Researcher: What surface does this antibody Fv cover on its target, an Sm domain-containing protein from Nematocida?
Target: MEQISEFIDCPVSVRTYCGSNYYGTLLAIDQYLNIVLQNATIDSGIKKGFLFVKGSNILLLTLVE
Starting design: VH: QVQLVQSGAEVKKPGASVKVSCKASGYTLTRSFVHWVRQAPGQGLEWIGEFYRPASKENYNEKFKSKATMTVDTSTNTAYMELSSLRSEDTAVYYCASNGAGDHGFGLHYWGQGTLVTVSS VL: DIQMTQSPSSLSASVGDRVTITCSASSSVSFLYWYQQKPGKAPKLLIYDASNLQSGVPSRFSGSGSGTDYTFTISSLQPEDIATYYCQQHSDYSATFGQGTKVEIK

The predicted pose of the binder on its target:
């Protein structure tokens, strides 16, 4: 929990409860674990320069090195 | 603490341009959403656009895409919105608003005092 | 382009009444906020992401909903609650407001 703030400005992978995967740079996180990703890739193709992800939808958030 | 202080009231003629400033203090704009919102006399809030500095992301309300240009000067911690080709229906109070450092989530917790722009012939 | 429709556009109620305001979106939204605006003042954020009460906001204010349909409630209207209330959606590409609901005391 408190270590997620150390992921800010780092590349992360996000797995959602609905089975989607997001990859991008973690820009922000709030107290409800809602996040903002920069230069996000959604699954295998769709790109967004900016993506909200709701904390309630996050199954797993991991640092990508 | 966190404050957004906007530039003073403006009176313009149709066809002119105006640039409204919004200086942030108590936090830096580097980790925030900045929104511009207008309110014509007696009317509701109308979203003009947003700028999210970390992503250099700009989104405009379709109505304002050719009228408004938002910029940020990080060296002065100041957001700007320029309106072009002003018409009388652009008379409104213009607000900047921000989530600040994110200490209250992503919603617009901090608002500038508003800048009245009057467009009259 | 997500359009937000608030209902009613205005209402008048007595002190102590339960007041309900609804907000409908033309498509699902990422975040839904509620603001209070008193005459001559900038809006004040009351509720973020549908149901989370901002710090310092009285517990008589509440919100609920998901997807496209959202509700804002004042459980016992007080004289200081005279204001115009707005919902706002925030998605990846826009952050539009409802048209507002003016609340007055009888």
């Amino acid at each position: 929990m408190e270590q997620i703030s150390e992921f800010i400005d780092c590349p992360v992978s996000v797995r959602t409860y609905c089975g989607s995967n997001y990859y991008g740079t973690l820009l922000a996180i709030d107290q409800y674990l809602n996040i903002v990703l920069q230069n996000a890739t959604i699954d295998s193709g769709i790109k967004k320069g900016f993506l909200f992800v709701k904390g309630s939808n996050i199954l797993l958030l991991t640092l990508v090195e | 603490q966190v404050q957004l202080v906007q530039s003073g009231a403006e009176v313009k003629k149709p066809g002119a341009s105006v640039k409204v400033s919004c200086k942030a203090s108590g936090y830096t704009l580097t980790r925030s959403f900045v929104h511009w919102v207008r309110q014509a006399p007696g009317q509701g809030l109308e979203w003009i656009g947003e700028f999210y500095r970390p992503a250099s992301k700009e989104n405009y309300n379709e109505k304002f895409k050719s009228k408004a240009t938002m910029t940020v000067d990080t060296s002065t911690n100041t957001a700007y919105m320029e309106l072009s080709s002003l018409r009388s229906e652009d008379t409104a109070v213009y607000y900047c608003a921000s989530n600040g450092a994110g200490d209250h989530g992503f919603g617009l917790h901090y608002w500038g005092q508003g800048t009245l722009v009057t467009v009259s012939s | 382009d997500i359009q937000m429709t608030q209902s009613p556009s205005s209402l008048s109620a007595s002190v102590g009444d339960r007041v309900t305001i609804t907000c409908s979106a033309s498509s699902s939204v990422s975040f839904l906020y509620w603001y209070q605006q008193k005459p001559g003042k900038a809006p004040k954020l009351l509720i973020y992401d549908a149901s989370n009460l901002q710090s310092g906001v009285p517990s008589r204010f509440s919100g609920s909903g998901s997807g496209t349909d959202y509700t804002f409630t004042i459980s016992s209207l007080q004289p200081e609650d005279i204001a115009t209330y707005y919902c706002q959606q925030h998605s990846d590409y826009s952050a539009t407001f409802g048209q507002g609901t003016k609340v007055e005391i009888k």

Modeller: It covers a strand surface bearing Leu27, Val36, Phe50 and Phe52, edged by Asp9, Lys48 and Lys54. Residues marked heavy or light are the binder's, the rest are the target's, and numbering is sequential along each chain. The structures are computed, so every effect on binding is a prediction rather than a measurement.

Researcher: Would light N52S with H90Y tighten or loosen the grip?

Modeller: Loosen it, by prediction. Light Asn52 rests against Tyr32, and light His90 against Phe52. The mutant has no reliable placement, so neither change can be singled out.

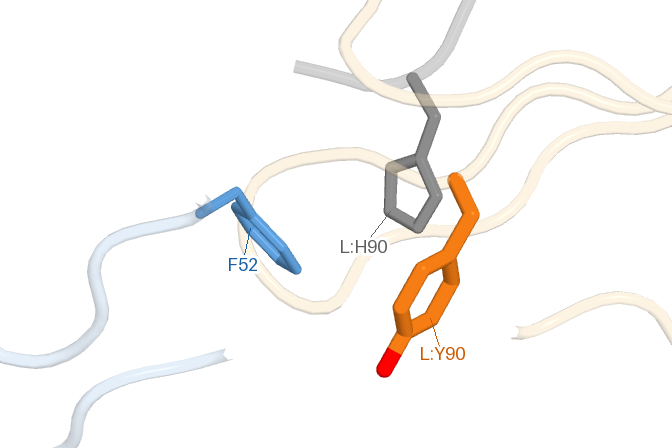
Light H90Y by Phe52, with old side chains gray, new ones orange and target residues blue. The close-ups each come from a single predicted structure, whose polar contacts are dashed; the description keeps to bonds found in a majority of the models.

Researcher: Say whether light D49E, H90I and D92M raise binding.

Modeller: They don't; predicted binding is about flat, in a different pose. Light Asp49 and Asp92 give up salt bridges to Lys54 and Lys48. Light Ile90 now meets Lys47, and light Met92 meets Gly45 and Ile46, perhaps compensating. The incumbent, our best so far, stays.

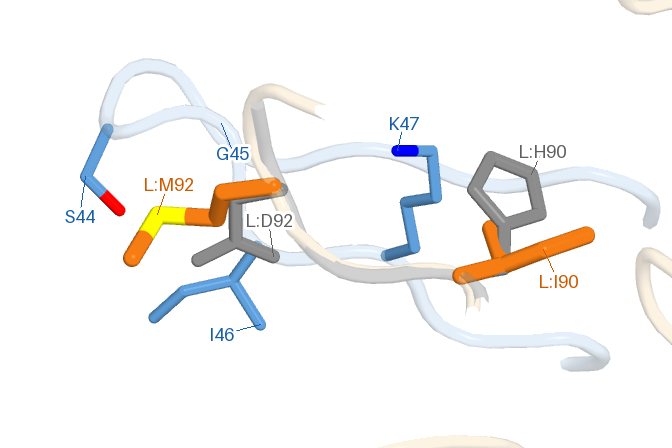
Light D92M and H90I near Ser44 through Lys47, with the old binder overlaid on the new pose.

Researcher: Would the mutant with heavy K57Q and light S30D bind less well?

Modeller: Yes, it is expected to. Heavy Lys57 lies on Phe50, while light Ser30 touches Phe52 and makes a backbone hydrogen bond to Lys54. The mutant's pose is uncertain, leaving the cause open.

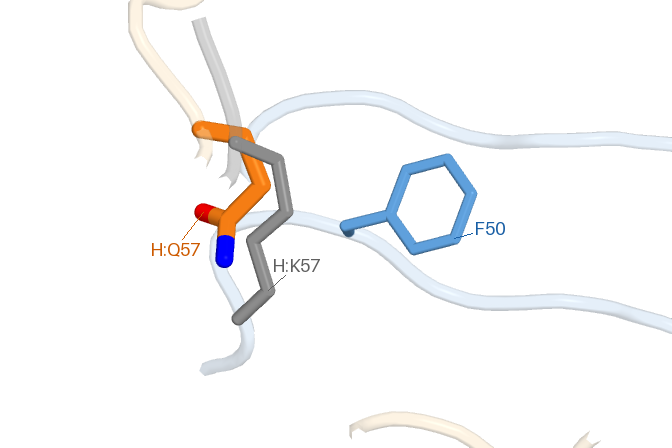
Heavy K57Q by Phe50, overlaid on the earlier pose.

Researcher: Do heavy Y52S and F106G with light S30P tighten the grip or loosen it?

Modeller: They loosen it in the model, and no clear pose emerges. Heavy Tyr52 covers Leu27 and Phe50; heavy Phe106 spans Ala28 to Asp30 and Asn34 to Val36. Removing both rings plausibly costs nonpolar packing.

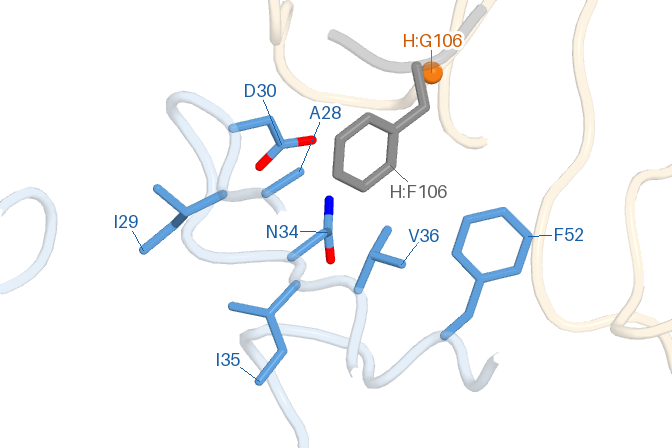
Heavy F106G near Ala28, Ile35, Val36 and Phe52, overlaid on the earlier pose.

Researcher: Say whether heavy Y52R, H104L and F106W raise binding.

Modeller: They don't; they lower predicted binding. Heavy His104 only grazes Gln31, so I suspect the charge introduced beside Leu27 and Phe50, or the bulkier tryptophan. Without a dependable pose, that is inference.

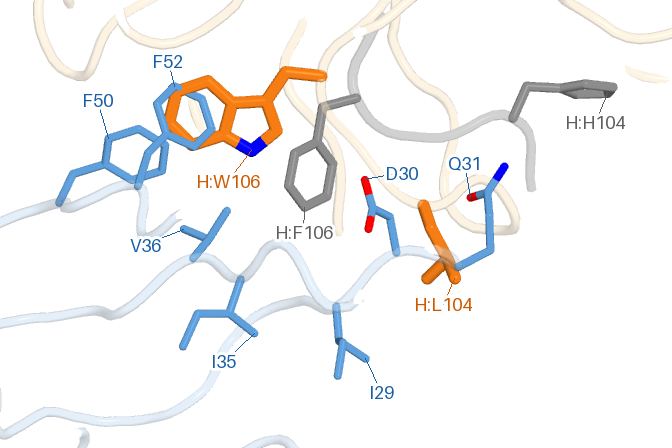
Heavy F106W and H104L near Gln31, Ile35 and Val36, overlaid on the earlier pose.

Researcher: Would heavy A101P with G105S bind less well than the incumbent?

Modeller: Yes, the prediction is weaker, with the placement unresolved. In CDR-H3, heavy Ala101 has no lasting contact and heavy Gly105 just brushes Asp30 and Gln31. These contacts don't explain the loss.

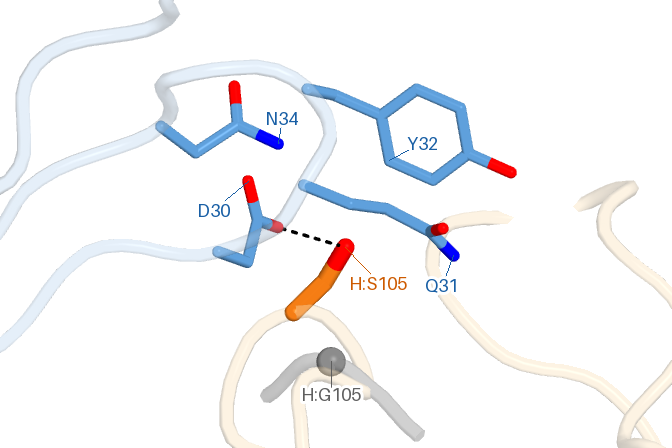
Heavy G105S near Asp30, Gln31, Tyr32 and Asn34.

Researcher: Would light N52R with H90R tighten or loosen the grip?

Modeller: Tighten it, as modelled, making this the incumbent. Light Arg52 keeps the contact with Tyr32, and light Arg90 that with Phe52; arginine's flat, charged end can suit aromatic rings. Heavy Gly105 gains a backbone hydrogen bond to Asp30 and light Asp92 packs against Lys48, though heavy Phe106 leaves Ile29.

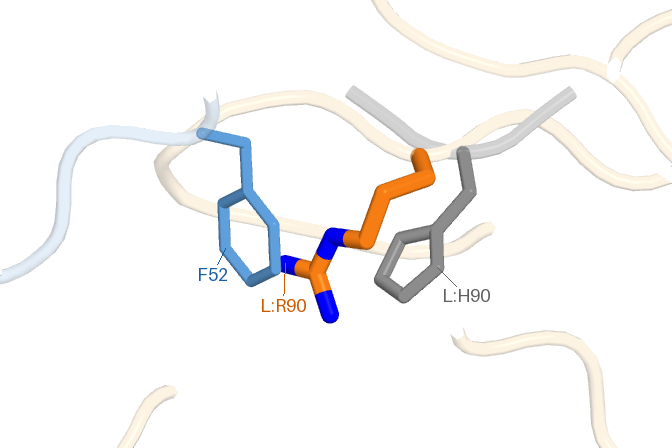
Light H90R beside Phe52.

Researcher: Say whether heavy K57Q with G102D raises binding.

Modeller: It doesn't; predicted binding falls sharply, with no settled pose. Heavy Lys57 lies on Phe50, while heavy Gly102 has no stable contact. Aspartate might disturb CDR-H3, but the effects aren't separable.

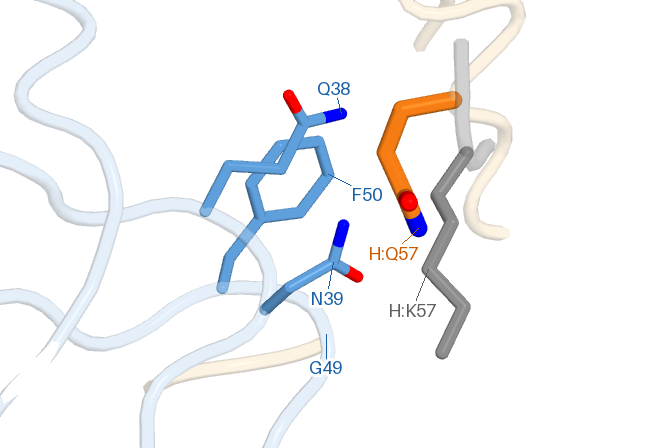
Heavy K57Q near Gln38, Gly49 and Phe50, overlaid on the earlier pose.

Researcher: Would heavy K57R with light S30D and R90Y bind less well?

Modeller: Yes, much less well by prediction, and the pose is doubtful. The changes alter the binder's contacts with Phe50 and Phe52. Light Asp30 and light Tyr90 each recur from weaker mutants, though neither is tested alone.

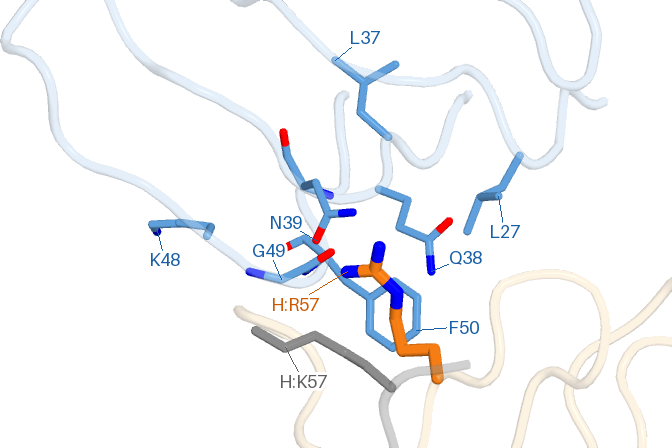
Heavy K57R near Leu27, Gln38 and Phe50, overlaid on the earlier pose.

Researcher: Do heavy F106N and light R52W tighten or loosen the grip?

Modeller: They are predicted to loosen it greatly, leaving no trustworthy pose. A small polar asparagine probably cannot replace heavy Phe106 against Ile35, Val36 and Phe52. The swap of light Arg52 beside Tyr32 may also matter.

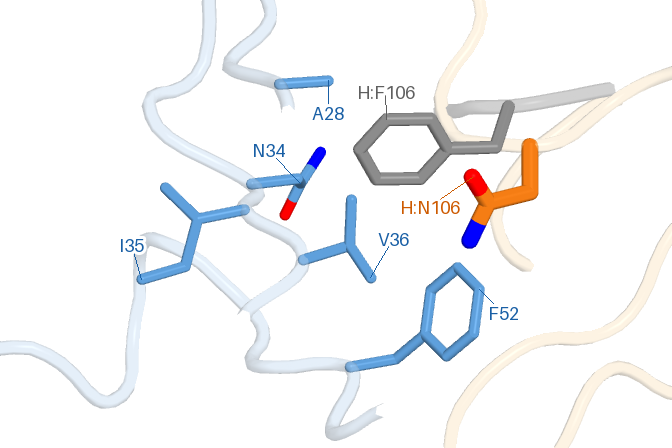
Heavy F106N near Ile35, Val36 and Phe52, overlaid on the earlier pose.

Researcher: Say whether heavy P54R, K57Q and A101P raise binding.

Modeller: They do, by a wide predicted margin, and all enter the incumbent. In CDR-H2, heavy Arg54 forms a salt bridge with Asp9 where proline had no firm contact. Heavy Gln57 still lies on Phe50 and adds hydrogen bonds to Gln38 and the Gly49 backbone. Heavy Ala55 reaches Leu27, while heavy Pro101 stays uninvolved. K57Q and A101P also occur in weaker mutants, so their company seems to matter.

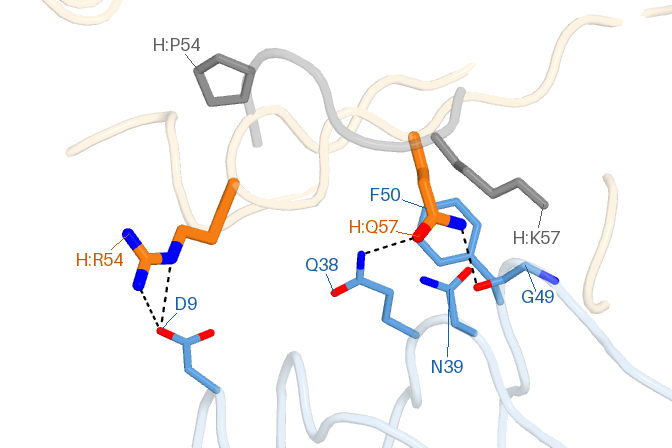
Heavy K57Q and P54R near Asp9, Gln38, Gly49 and Phe50.

Researcher: Would heavy Q57L with light F31I bind less well?

Modeller: Yes, far less well in the model. Heavy Leu57 retains Phe50, but its side chain cannot hydrogen bond. Light Ile31 keeps Asn34 but loses the ring's reach to Phe52 and Lys54. Heavy Tyr52 also slips off Phe50, and light Ser30 loses its bond to Lys54.

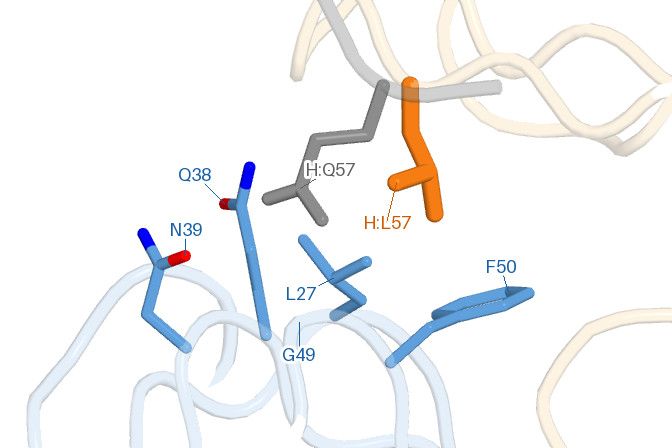
Heavy Q57L near Gln38, Gly49 and Phe50.

Researcher: Would heavy F33V with G105E tighten or loosen the grip?

Modeller: Loosen it considerably, by prediction, with no convincing pose. Heavy Phe33 covers Val36, Phe50 and Phe52, which valine may be too short to do. Heavy Glu105 might also be repelled by Asp30.

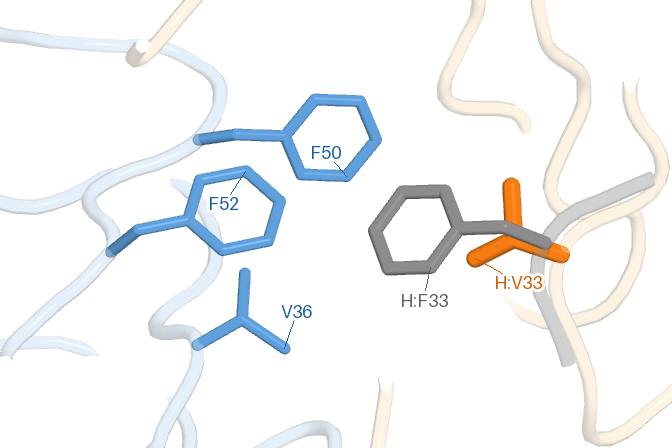
Heavy F33V near Val36, Phe50 and Phe52, overlaid on the earlier pose.

Researcher: Say whether heavy E58A with G105S raises binding.

Modeller: It does in the prediction, giving a new incumbent. Heavy Ala58 only skims Phe50, as glutamate did. Heavy Ser105 hydrogen bonds to Asp30 and Asn34, and light Tyr48 gains a bond to Tyr32, though heavy Phe106 leaves Ala28. Serine's hydroxyl looks useful here, but G105S with A101P fares worse on the starting design, so any benefit seems to depend on context.

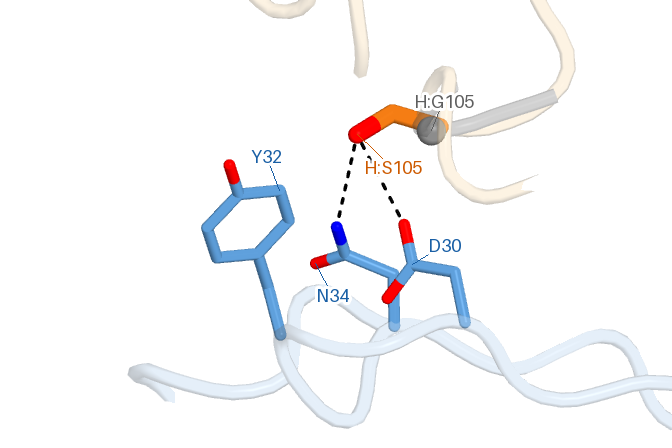
Heavy G105S near Asp30, Tyr32 and Asn34.

Researcher: Would heavy Y52E with light D49L and R52Y bind less well?

Modeller: Yes, predicted binding drops steeply and the placement is unclear. Heavy Tyr52 covers Leu27 and Phe50 and bonds to the Leu27 backbone, a setting likely poor for glutamate. Leucine cannot keep light Asp49's salt bridge to Lys54, and light Arg52's contact with Tyr32 is altered too.

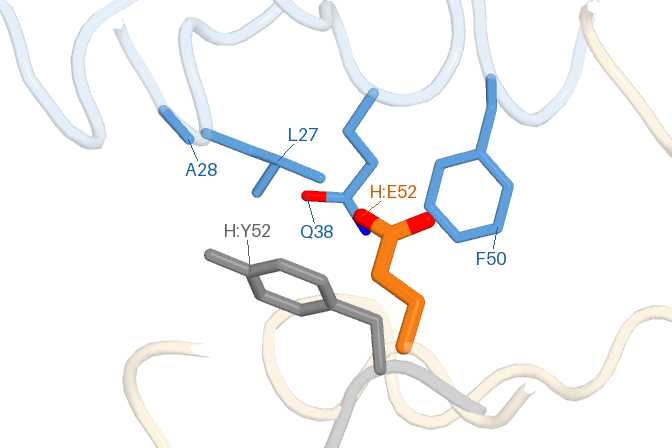
Heavy Y52E near Leu27, Ala28, Gln38 and Phe50, overlaid on the earlier pose.

Researcher: Do heavy Y52I and F106Q with light S30K tighten or loosen the grip?

Modeller: They loosen it greatly, as computed. Heavy Ile52 keeps its packing but loses the bond to Leu27. Heavy Gln106 abandons the nonpolar patch and merely brushes Gln31, while heavy Asp103 ends up near the like-charged Asp30. Light Lys30 gains contacts with Phe52, apparently too little to compensate.

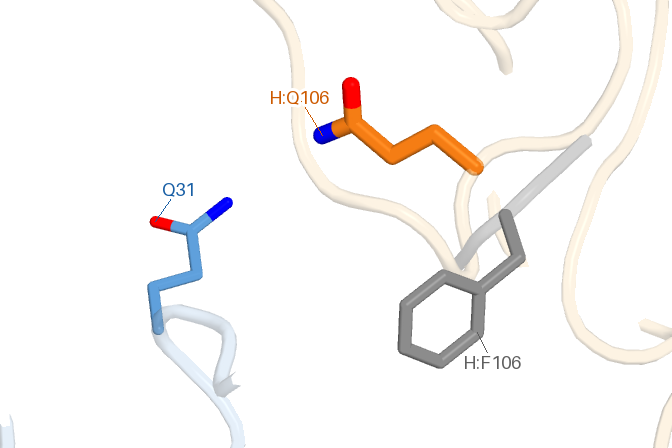
Heavy F106Q near Gln31, with the old binder overlaid on the new pose.

Researcher: Which design is best overall?

Modeller: The one carrying heavy P54R, K57Q, E58A, A101P and G105S with light N52R and H90R. Its modelled interface is confident, and its predicted binding is far better than the start's.
Final design: VH: QVQLVQSGAEVKKPGASVKVSCKASGYTLTRSFVHWVRQAPGQGLEWIGEFYRRASQANYNEKFKSKATMTVDTSTNTAYMELSSLRSEDTAVYYCASNGPGDHSFGLHYWGQGTLVTVSS VL: DIQMTQSPSSLSASVGDRVTITCSASSSVSFLYWYQQKPGKAPKLLIYDASRLQSGVPSRFSGSGSGTDYTFTISSLQPEDIATYYCQQRSDYSATFGQGTKVEIK

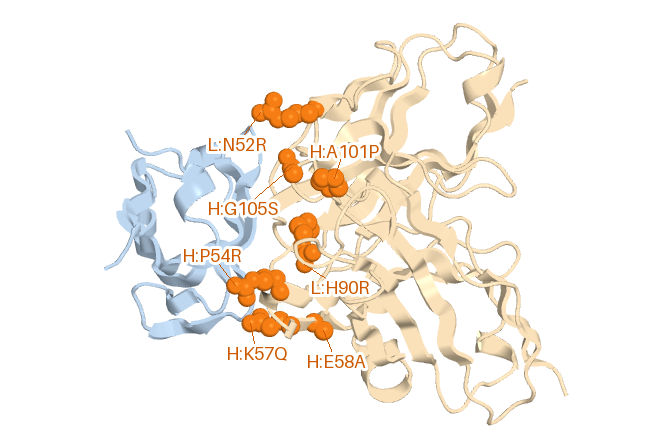
The final complex, with the target pale blue, the binder pale orange and changed side chains as orange spheres.

Researcher: What does this target want from a binder?

Modeller: The predictions favor an aromatic core: heavy Phe33, Tyr52 and Phe106 and light Phe31, over Leu27, Ile35, Val36, Phe50 and Phe52. Around it they favor complementary charges, with heavy Arg31 and Arg54 at Asp9, light Asp49 at Lys54 and light Asp92 at Lys48. Light Arg52 and Arg90 suit the rings of Tyr32 and Phe52. Neutral hydrogen bonders fit at heavy 57, facing Gln38 and Gly49, and at heavy 105, facing Asp30 and Asn34.

They disfavor replacing the core rings, even with a larger one, and probably adding acidic side chains near Asp30. Every mutant combines changes, so each preference remains an inference.